Researcher: A lysine at the end of a helix stands out at this site, facing both an acidic and a basic side chain of the binder. The target is a Crp/Fnr family transcriptional regulator from the Bacteroidota/Chlorobiota group.

Target sequence: MKPGESIIKEGSLSSHIAYLKTGLATIHKKGVKGTDQILKILQPGCYIGMQTVLSNKIHQYSASAIEDSTICYIDITSFKDLISRNAQFANELILYLCRDELSYFARFVNVHQKQVDGRLADTILFFSDEVKKSRSFQIPLSRNDIAALICATRESVTRSIKDLSDIGSIRVKGKSFEILNYDLLKIISEKG

Starting minibinder, 89 residues: PSEADKAEIEKLKKENVAIVDKIQAKNGKDNPEIKNRAIALKYLIRKAEKGIDVLKRMKPIIKKAADNMGDPQAVLDLLDEIRDFARQL

Structure prediction before any mutation:
């Protein structure tokens, strides 16, 4: 599956859920103004569209690949059977969902209490520490996509990137990000 | 904000940044943790467009850090305290 290709589409009837085996994806949902809001960056090992198992078979959100990705589609009936037959699998899934919910709570609080600079620093550190495990990496998102992810305007993201670069914390060219001073960026992330 | 409020904010920013510059020049030279906290604090102060009360309350703590530059750990602890205030800007 190539970058930009749809994994699941909001509003579609489906008998399958997806599993991200390799690559990177986003969860997104269209808002009342018609603009997509990016809700989460998905890493390998995630189940996509699982909420459909607990409700009707209509997907409640969209997911798209942002890098070359391998997707495994799993029949809903088979997925429910696995949950019913394997208590350890069911428990691990519940724990995953609980951790996922807490991450959304934290994000909700940060949107209301942190400035754009701090939320952008969070995002750069997330890609560095967890996704790419490198101080020099690609973020496969446009400025508009980053803005959607951190609930800001494209102009605010562009200004924040310049401001963080000017103090020597990062270097940015296109989609290439380099962390020049990790401790400085971390301080801004925590208090920005 | 009024023109008087804008002038007061810029005055407080200038005063606070000047003291932090002194700390960075003396203690930040040999202590990367102090250097980075000083840079981050100046960055946050310079971007402030309001928060006169917060800028006023942080000044005595910054001055106390500057008065304790013989003890880098005390400076570091005071800069960490100010960082919590800077979030309110």
């Amino acid at each position: 599956m190539k970058p930009g290709e749809s994994i699941i589409k909001e509003g579609s009837l489906s008998s399958h859920i997806a599993y991200l085996k390799t690559g990177l994806a986003t969860i997104h949902k269209k808002g009342v103004k018609g603009t997509d809001q990016i809700l989460k960056i998905l890493q390998p090992g995630c189940y996509i569209g699982m909420q459909t198992v607990l409700s009707n078979k209509i997907h409640q959100y969209s997911a798209s690949a942002i890098e070359d990705s391998t997707i495994c589609y799993i029949d809903i009936t088979s997925f429910k059977d696995l949950i019913s037959r394997n208590a350890q699998f069911a428990n691990e899934l519940i724990l995953y969902l609980c951790r996922d919910e807490l991450s959304y709570f934290a994000r909700f609080v940060n949107v209301h209490q942190k400035q754009v600079d701090g939320r952008l620093a969070d995002t750069i550190l997330f890609f560095s520490d967890e996704v790419k495990k490198s101080r020099s990496f690609q973020i496969p998102l446009s400025r508009n996509d980053i803005a959607a992810l951190i609930c800001a305007t494209r102009e605010s993201v562009t200004r924040s990137i310049k401001d963080l670069s000017d103090i020597g914390s990062i270097r940015v060219k296109g989609k290439s990000f380099e962390i020049l001073n990790y401790d400085l960026l971390k301080i801004i992330s925590e208090k920005g | 904000p009024s023109e008087a409020d804008k002038a007061e904010i810029e005055k407080l920013k200038k005063e606070n940044v000047a003291i932090v510059d002194k700390i960075q020049a003396k203690n930040g030279k040999d202590n990367p943790e102090i250097k980075n906290r000083a840079i981050a604090l100046k960055y946050l102060i310079r971007k402030a467009e309001k928060g006169i009360d917060v800028l006023k309350r942080m000044k005595p703590i910054i001055k106390k850090a500057a008065d304790n530059m013989g003890d880098p750990q005390a400076v570091l602890d005071l800069l960490d305290e100010i960082r919590d205030f800077a979030r309110q800007l």

How do they fit together?

Modeller: The structures and binding effects are all computer predictions, not measurements. That lysine is the target's Lys191, next to Arg83 and Asp84 on binder helix 4. Binder helix 2 lies across the target's hydrophobic Ile167, Leu184, Ile187 and Ile188, and also reaches Asn181, Asp117 and Asp163.

Researcher: What does the mutation K47Q do to the starting binder?

Modeller: Lys47, on helix 2, forms salt bridges with the target's Asp117 and Asp163. Predicted binding is weaker with glutamine, so the start remains the current lead. The variant cannot be placed reliably on the target, but a neutral amide is probably a poor substitute for a positive charge beside two carboxylates.

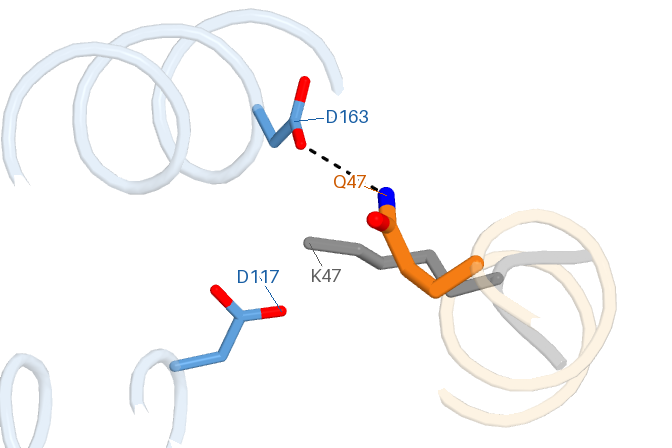
K47Q beside Asp117 and Asp163, with the old side chain gray, the new one orange and target residues blue. Each close-up shows one of several predicted models, with close polar atoms joined by dashes; a bond that most other predictions lack is treated as absent in the text.

Researcher: And K47Y?

Modeller: This replaces the same salt-bridging lysine, and the predicted effect is strongly negative. No dependable bound structure emerges. Tyrosine lacks the charge, and its rigid ring may also fit badly beside the aspartates.

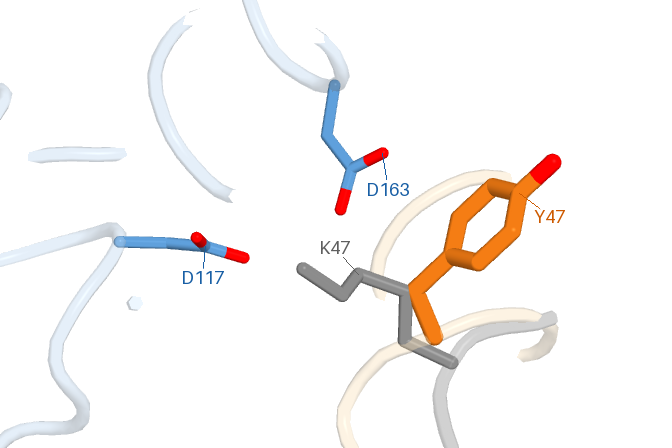
K47Y laid onto the earlier design's pose, near target Asp117 and Asp163.

Researcher: What about Y43D, one helical turn away?

Modeller: Tyr43 hydrogen-bonds to the target's Asp117 and rests against it, Asp163, Ile167 and Ile188. Aspartate is predicted to diminish binding greatly. Its contacts are uncertain, but it presumably leaves the isoleucines uncovered while bringing negative charge to an acidic patch.

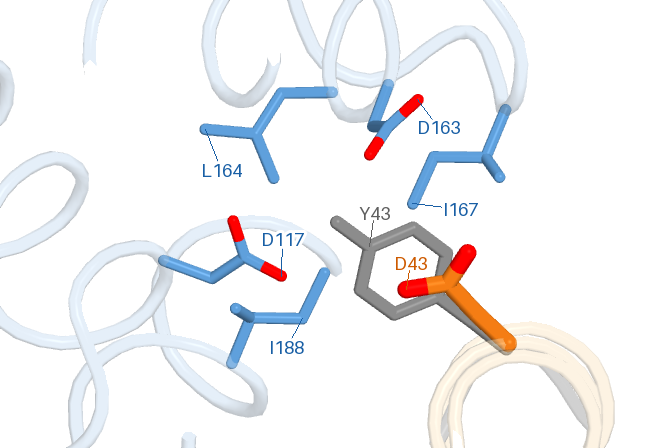
Y43D overlaid on the earlier pose, with target Asp117, Asp163, Leu164, Ile167 and Ile188.

Researcher: How does N36H fare?

Modeller: Asn36, earlier in helix 2, makes a hydrogen bond with the target's Asn181. Predicted binding is much reduced, and the variant's placement is unclear. Histidine can form hydrogen bonds too, but its larger ring may not reproduce the geometry of the small amide.

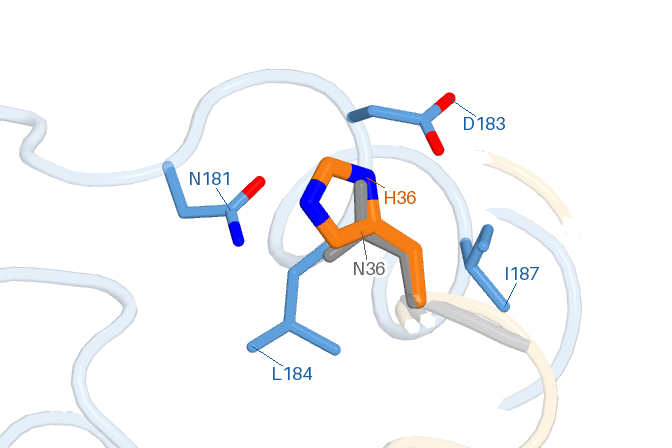
N36H overlaid on the earlier pose, near target Asn181, Asp183, Leu184 and Ile187.

Researcher: What happens with Y43F?

Modeller: This removes the hydroxyl that bonds to the target's Asp117 and retains the ring. Predicted binding is much stronger, making this the current lead. Phe43 keeps the ring's contacts and adds target Leu164, while the binder's Ile39 now meets Ile167. Burying a hydroxyl means stripping away its water, and here that may cost more than the hydrogen bond returns.

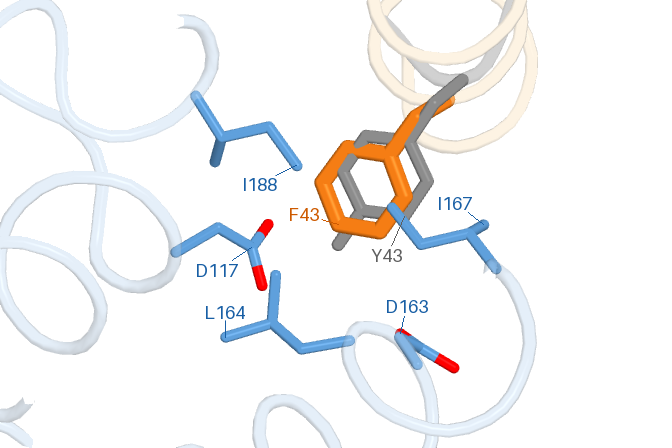
Y43F among target Asp117, Asp163, Leu164, Ile167 and Ile188.

Researcher: With Phe43 in place, what does R87Q do?

Modeller: Arg87, on helix 4, only grazes the target's Gln115 and Glu190. Predicted binding is essentially unchanged, and the mutation is not kept. Glutamine lies against target Lys191, apparently trading one minor contact for another.

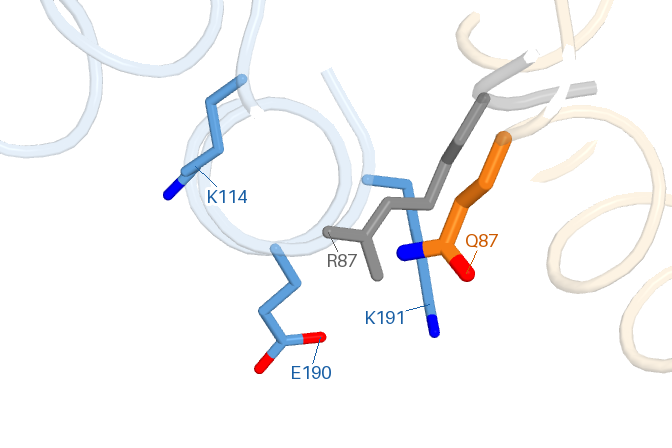
R87Q near target Lys114, Glu190 and Lys191.

Researcher: And A40R, back on helix 2?

Modeller: Ala40 sets its methyl group against the target's Ile187. Arginine is predicted to be very harmful. It touches Ile187, Ile188 and Lys191 and hydrogen-bonds to the Ile187 backbone, so the contacts alone do not explain the loss. A long, charged side chain may crowd a spot where the proteins approach closely.

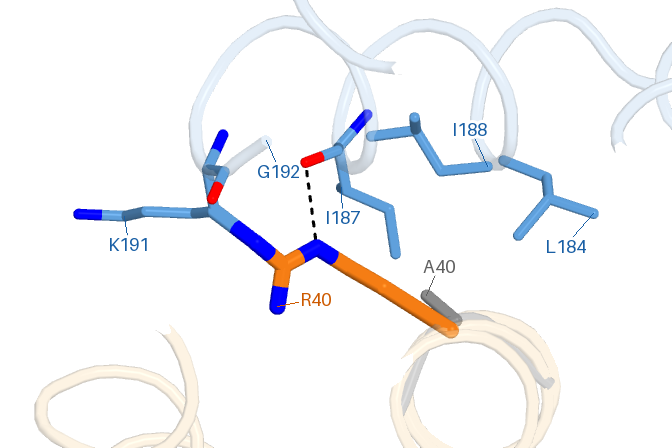
A40R beside target Leu184, Ile187, Ile188 and Lys191.

Researcher: What does the K47L trial show?

Modeller: In the current lead, Lys47 still pairs with both target aspartates, although it also sits near the positive Arg159 of the target. Leucine is predicted to diminish binding sharply, and yields no trustworthy complex. Like glutamine and tyrosine it is uncharged, which suggests that the salt bridges outweigh any repulsion from Arg159.

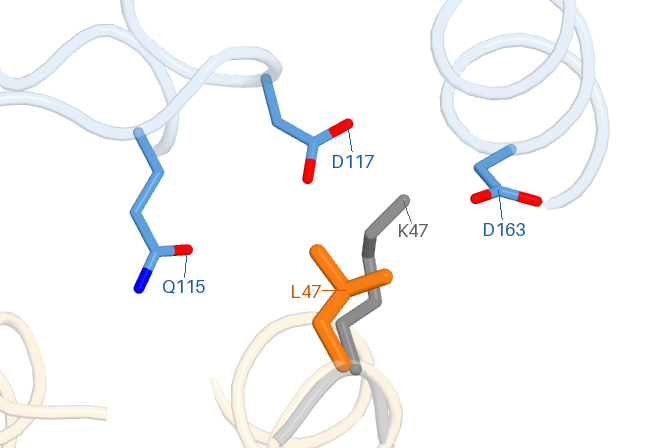
K47L overlaid on the earlier pose, with target Gln115, Asp117 and Asp163.

Researcher: How about R87T?

Modeller: Again the arginine being replaced only brushes target Gln115 and Glu190. The predicted effect is neutral, so Arg87 stays. Threonine touches Lys191 as glutamine does, and this contact seems to make little difference.

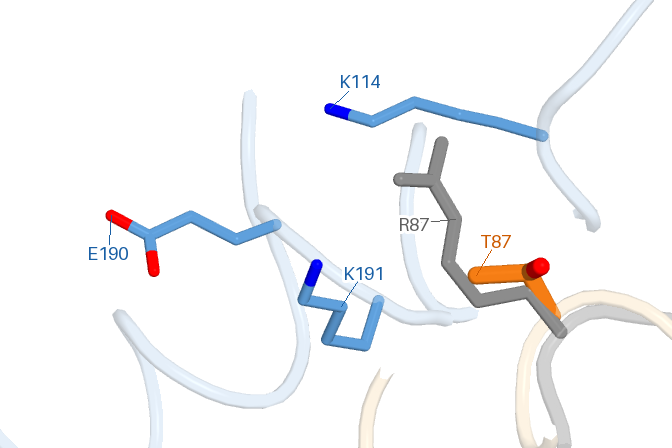
R87T near target Lys114, Glu190 and Lys191.

Researcher: What does L44F do?

Modeller: Leu44, on helix 2, has no consistent contact with the target. Phenylalanine is predicted to boost binding, and it joins Phe43 in the current lead. The ring reaches the target's Ile188 and Lys191, probably covering nonpolar surface that leucine cannot. Lysine can offer such surface along the hydrocarbon stem beneath its charge.

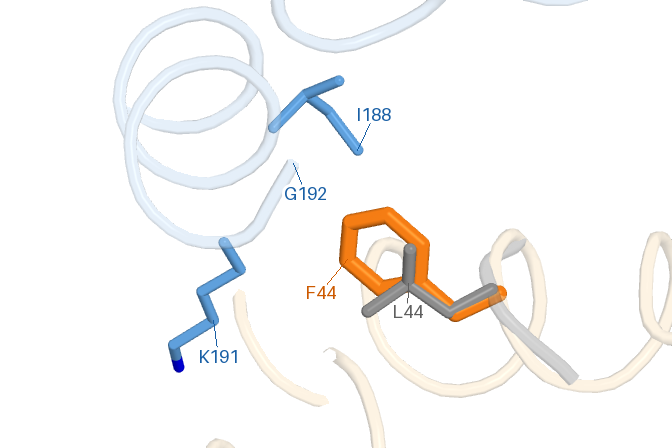
L44F beside target Ile188, Lys191 and Gly192.

Researcher: And R83A, on helix 4?

Modeller: Arg83 lies against the target's Lys191 in the starting design, but has no lasting target contact in the current lead. Alanine is predicted to be harmless, though without benefit, and is not carried forward. It touches Lys191, and the binder's Asp84 regains its salt bridge to that lysine. Those contacts are apparently too little to shift the result.

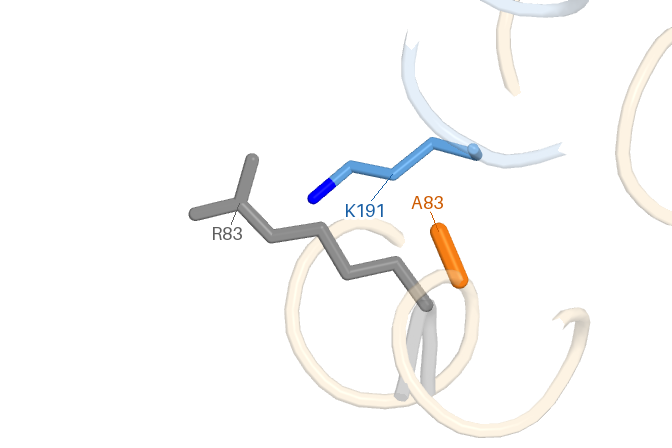
R83A beside target Lys191.

Researcher: What about A40L?

Modeller: This replaces the methyl group resting on target Ile187, and predicted binding is far weaker. Leucine contacts Leu184, Ile187 and Ile188, and the binder's Lys47 gains packing against Asp163. Despite the added contacts, both a charged and a hydrophobic replacement fare badly at position 40, which points to size as the likely problem.

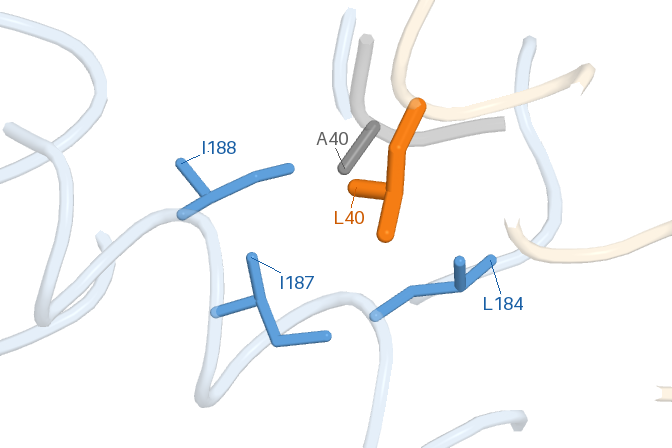
A40L against target Leu184, Ile187 and Ile188.

Researcher: How does M69S compare with the current lead?

Modeller: Met69 sits in a binder loop and makes no persistent contact with the target. Predicted binding is about the same, and methionine stays. Serine does not engage the target either, as expected for a position outside the interface.

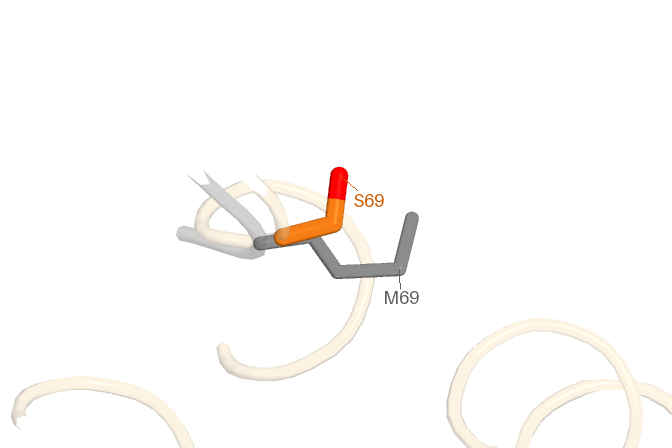
M69S, with no target residue close enough to be drawn.

Researcher: What happens with R83L?

Modeller: Arg83 still lacks a steady partner on the target. The predicted effect of leucine is positive, and it enters the current lead. Leu83 lies against target Lys191, and Asp84 forms its salt bridge there. The binder's Arg87 leaves Lys191 and gains a backbone hydrogen bond with Gln115, while Lys47 settles against Asp163. Since alanine also restores the Asp84 bridge, the advantage may come from leucine's larger nonpolar surface or the accompanying shifts.

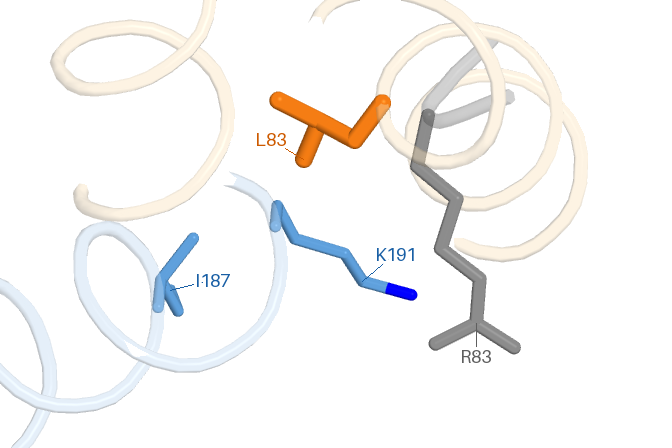
R83L near target Ile187 and Lys191.

Researcher: And N36M on that background?

Modeller: Here Asn36 hydrogen-bonds to the target's Asn181 and leans on Leu184. Predicted binding is reduced with methionine. It only skims Asn181, Leu184 and Ile187, so it seems to offer little in return for the lost hydrogen bond.

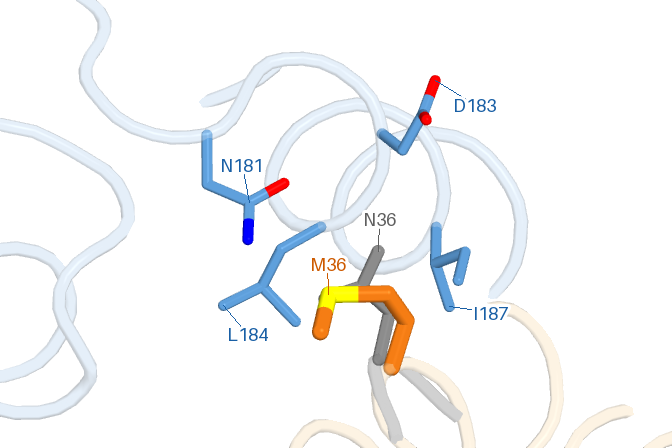
N36M near target Asn181, Asp183, Leu184 and Ile187.

Researcher: What does reversing a charge with R87E do?

Modeller: Arg87 now has a backbone hydrogen bond with target Gln115 and also bonds to the backbone of Glu190. Glutamate leaves predicted binding practically unchanged and is not adopted. It contacts Lys191, while the binder's Lys47 loses its packing against Asp163. With neutral and acidic replacements all tolerated, this side chain probably contributes little.

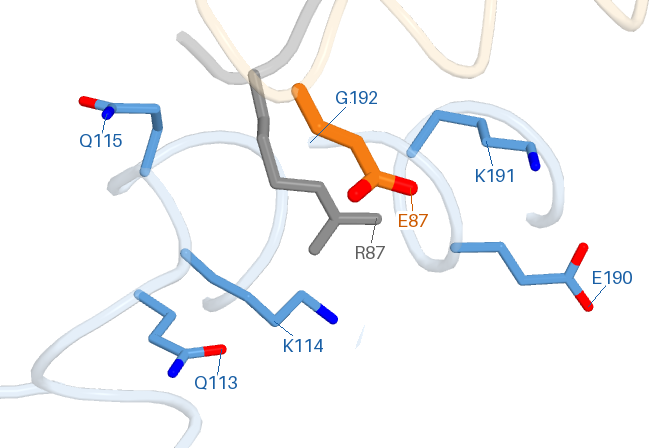
R87E among target Lys114, Gln115, Glu190 and Lys191.

Researcher: How does F43R fare?

Modeller: Phe43 nestles against the target's Asp117, Asp163, Leu164, Ile167 and Ile188. The predicted effect is strongly negative. Arginine forms salt bridges with both aspartates, and the binder's Asn36 gains a hydrogen bond to Asp183. However, position 43 loses Leu164 and Ile188, and the binder's Ala40, Phe44 and Lys47 lose packing against Ile187, Ile188 and Asp163, respectively. The new charge pairs apparently cannot make up for looser packing along the helix.

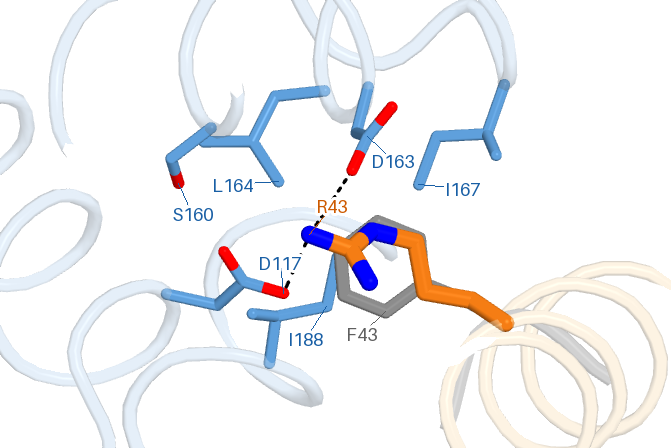
F43R among target Asp117, Asp163, Leu164, Ile167 and Ile188.

Researcher: What about N36L?

Modeller: This removes the asparagine that bonds to target Asn181 and touches Leu184. It is predicted to be harmful, so Asn36 stays. Leucine sits against Leu184 and Ile187, but its side chain cannot hydrogen-bond. Together with histidine and methionine, it suggests that both the size and the polarity of the amide matter.

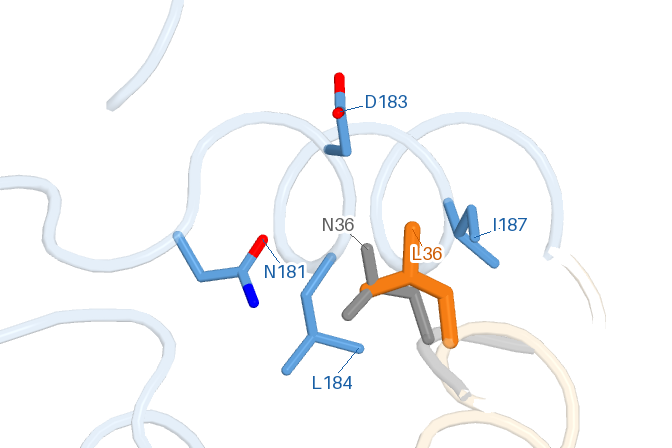
N36L near target Asn181, Asp183, Leu184 and Ile187.

Researcher: Which design comes out best overall?

Modeller: The one carrying Y43F/L44F/R83L. Its predicted binding is much stronger than that of the start, and its interface is modelled with confidence.

Its sequence: PSEADKAEIEKLKKENVAIVDKIQAKNGKDNPEIKNRAIALKFFIRKAEKGIDVLKRMKPIIKKAADNMGDPQAVLDLLDEILDFARQL

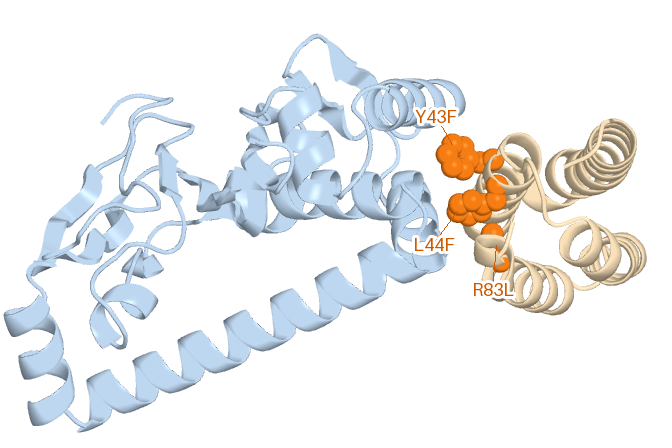
The whole final complex, with the target pale blue, the binder pale orange and the side chains changed by Y43F/L44F/R83L as orange spheres.

Researcher: So what does this target want from a binder?

Modeller: The predictions favor a closely packed helix 2. Phenylalanine suits binder position 43, against the target's Leu164, Ile167 and Ile188, and position 44, against Ile188 and Lys191. Around those rings, they favor lysine at 47 for the target's Asp117 and Asp163, a small alanine at 40 against Ile187, and asparagine at 36 for the hydrogen bond to Asn181.

On helix 4, they favor leucine at 83 against target Lys191. The binder's Asp84 and Ile39 also make contacts, though no trial tests them, while positions 87 and 69 tolerate the replacements tried.

The predictions argue against bulk at 40, charge or a ring hydroxyl at 43, losing the positive charge at 47, and replacing the amide at 36. Extra contacts, even salt bridges, seem to be a poor trade when they disturb the fit of helix 2.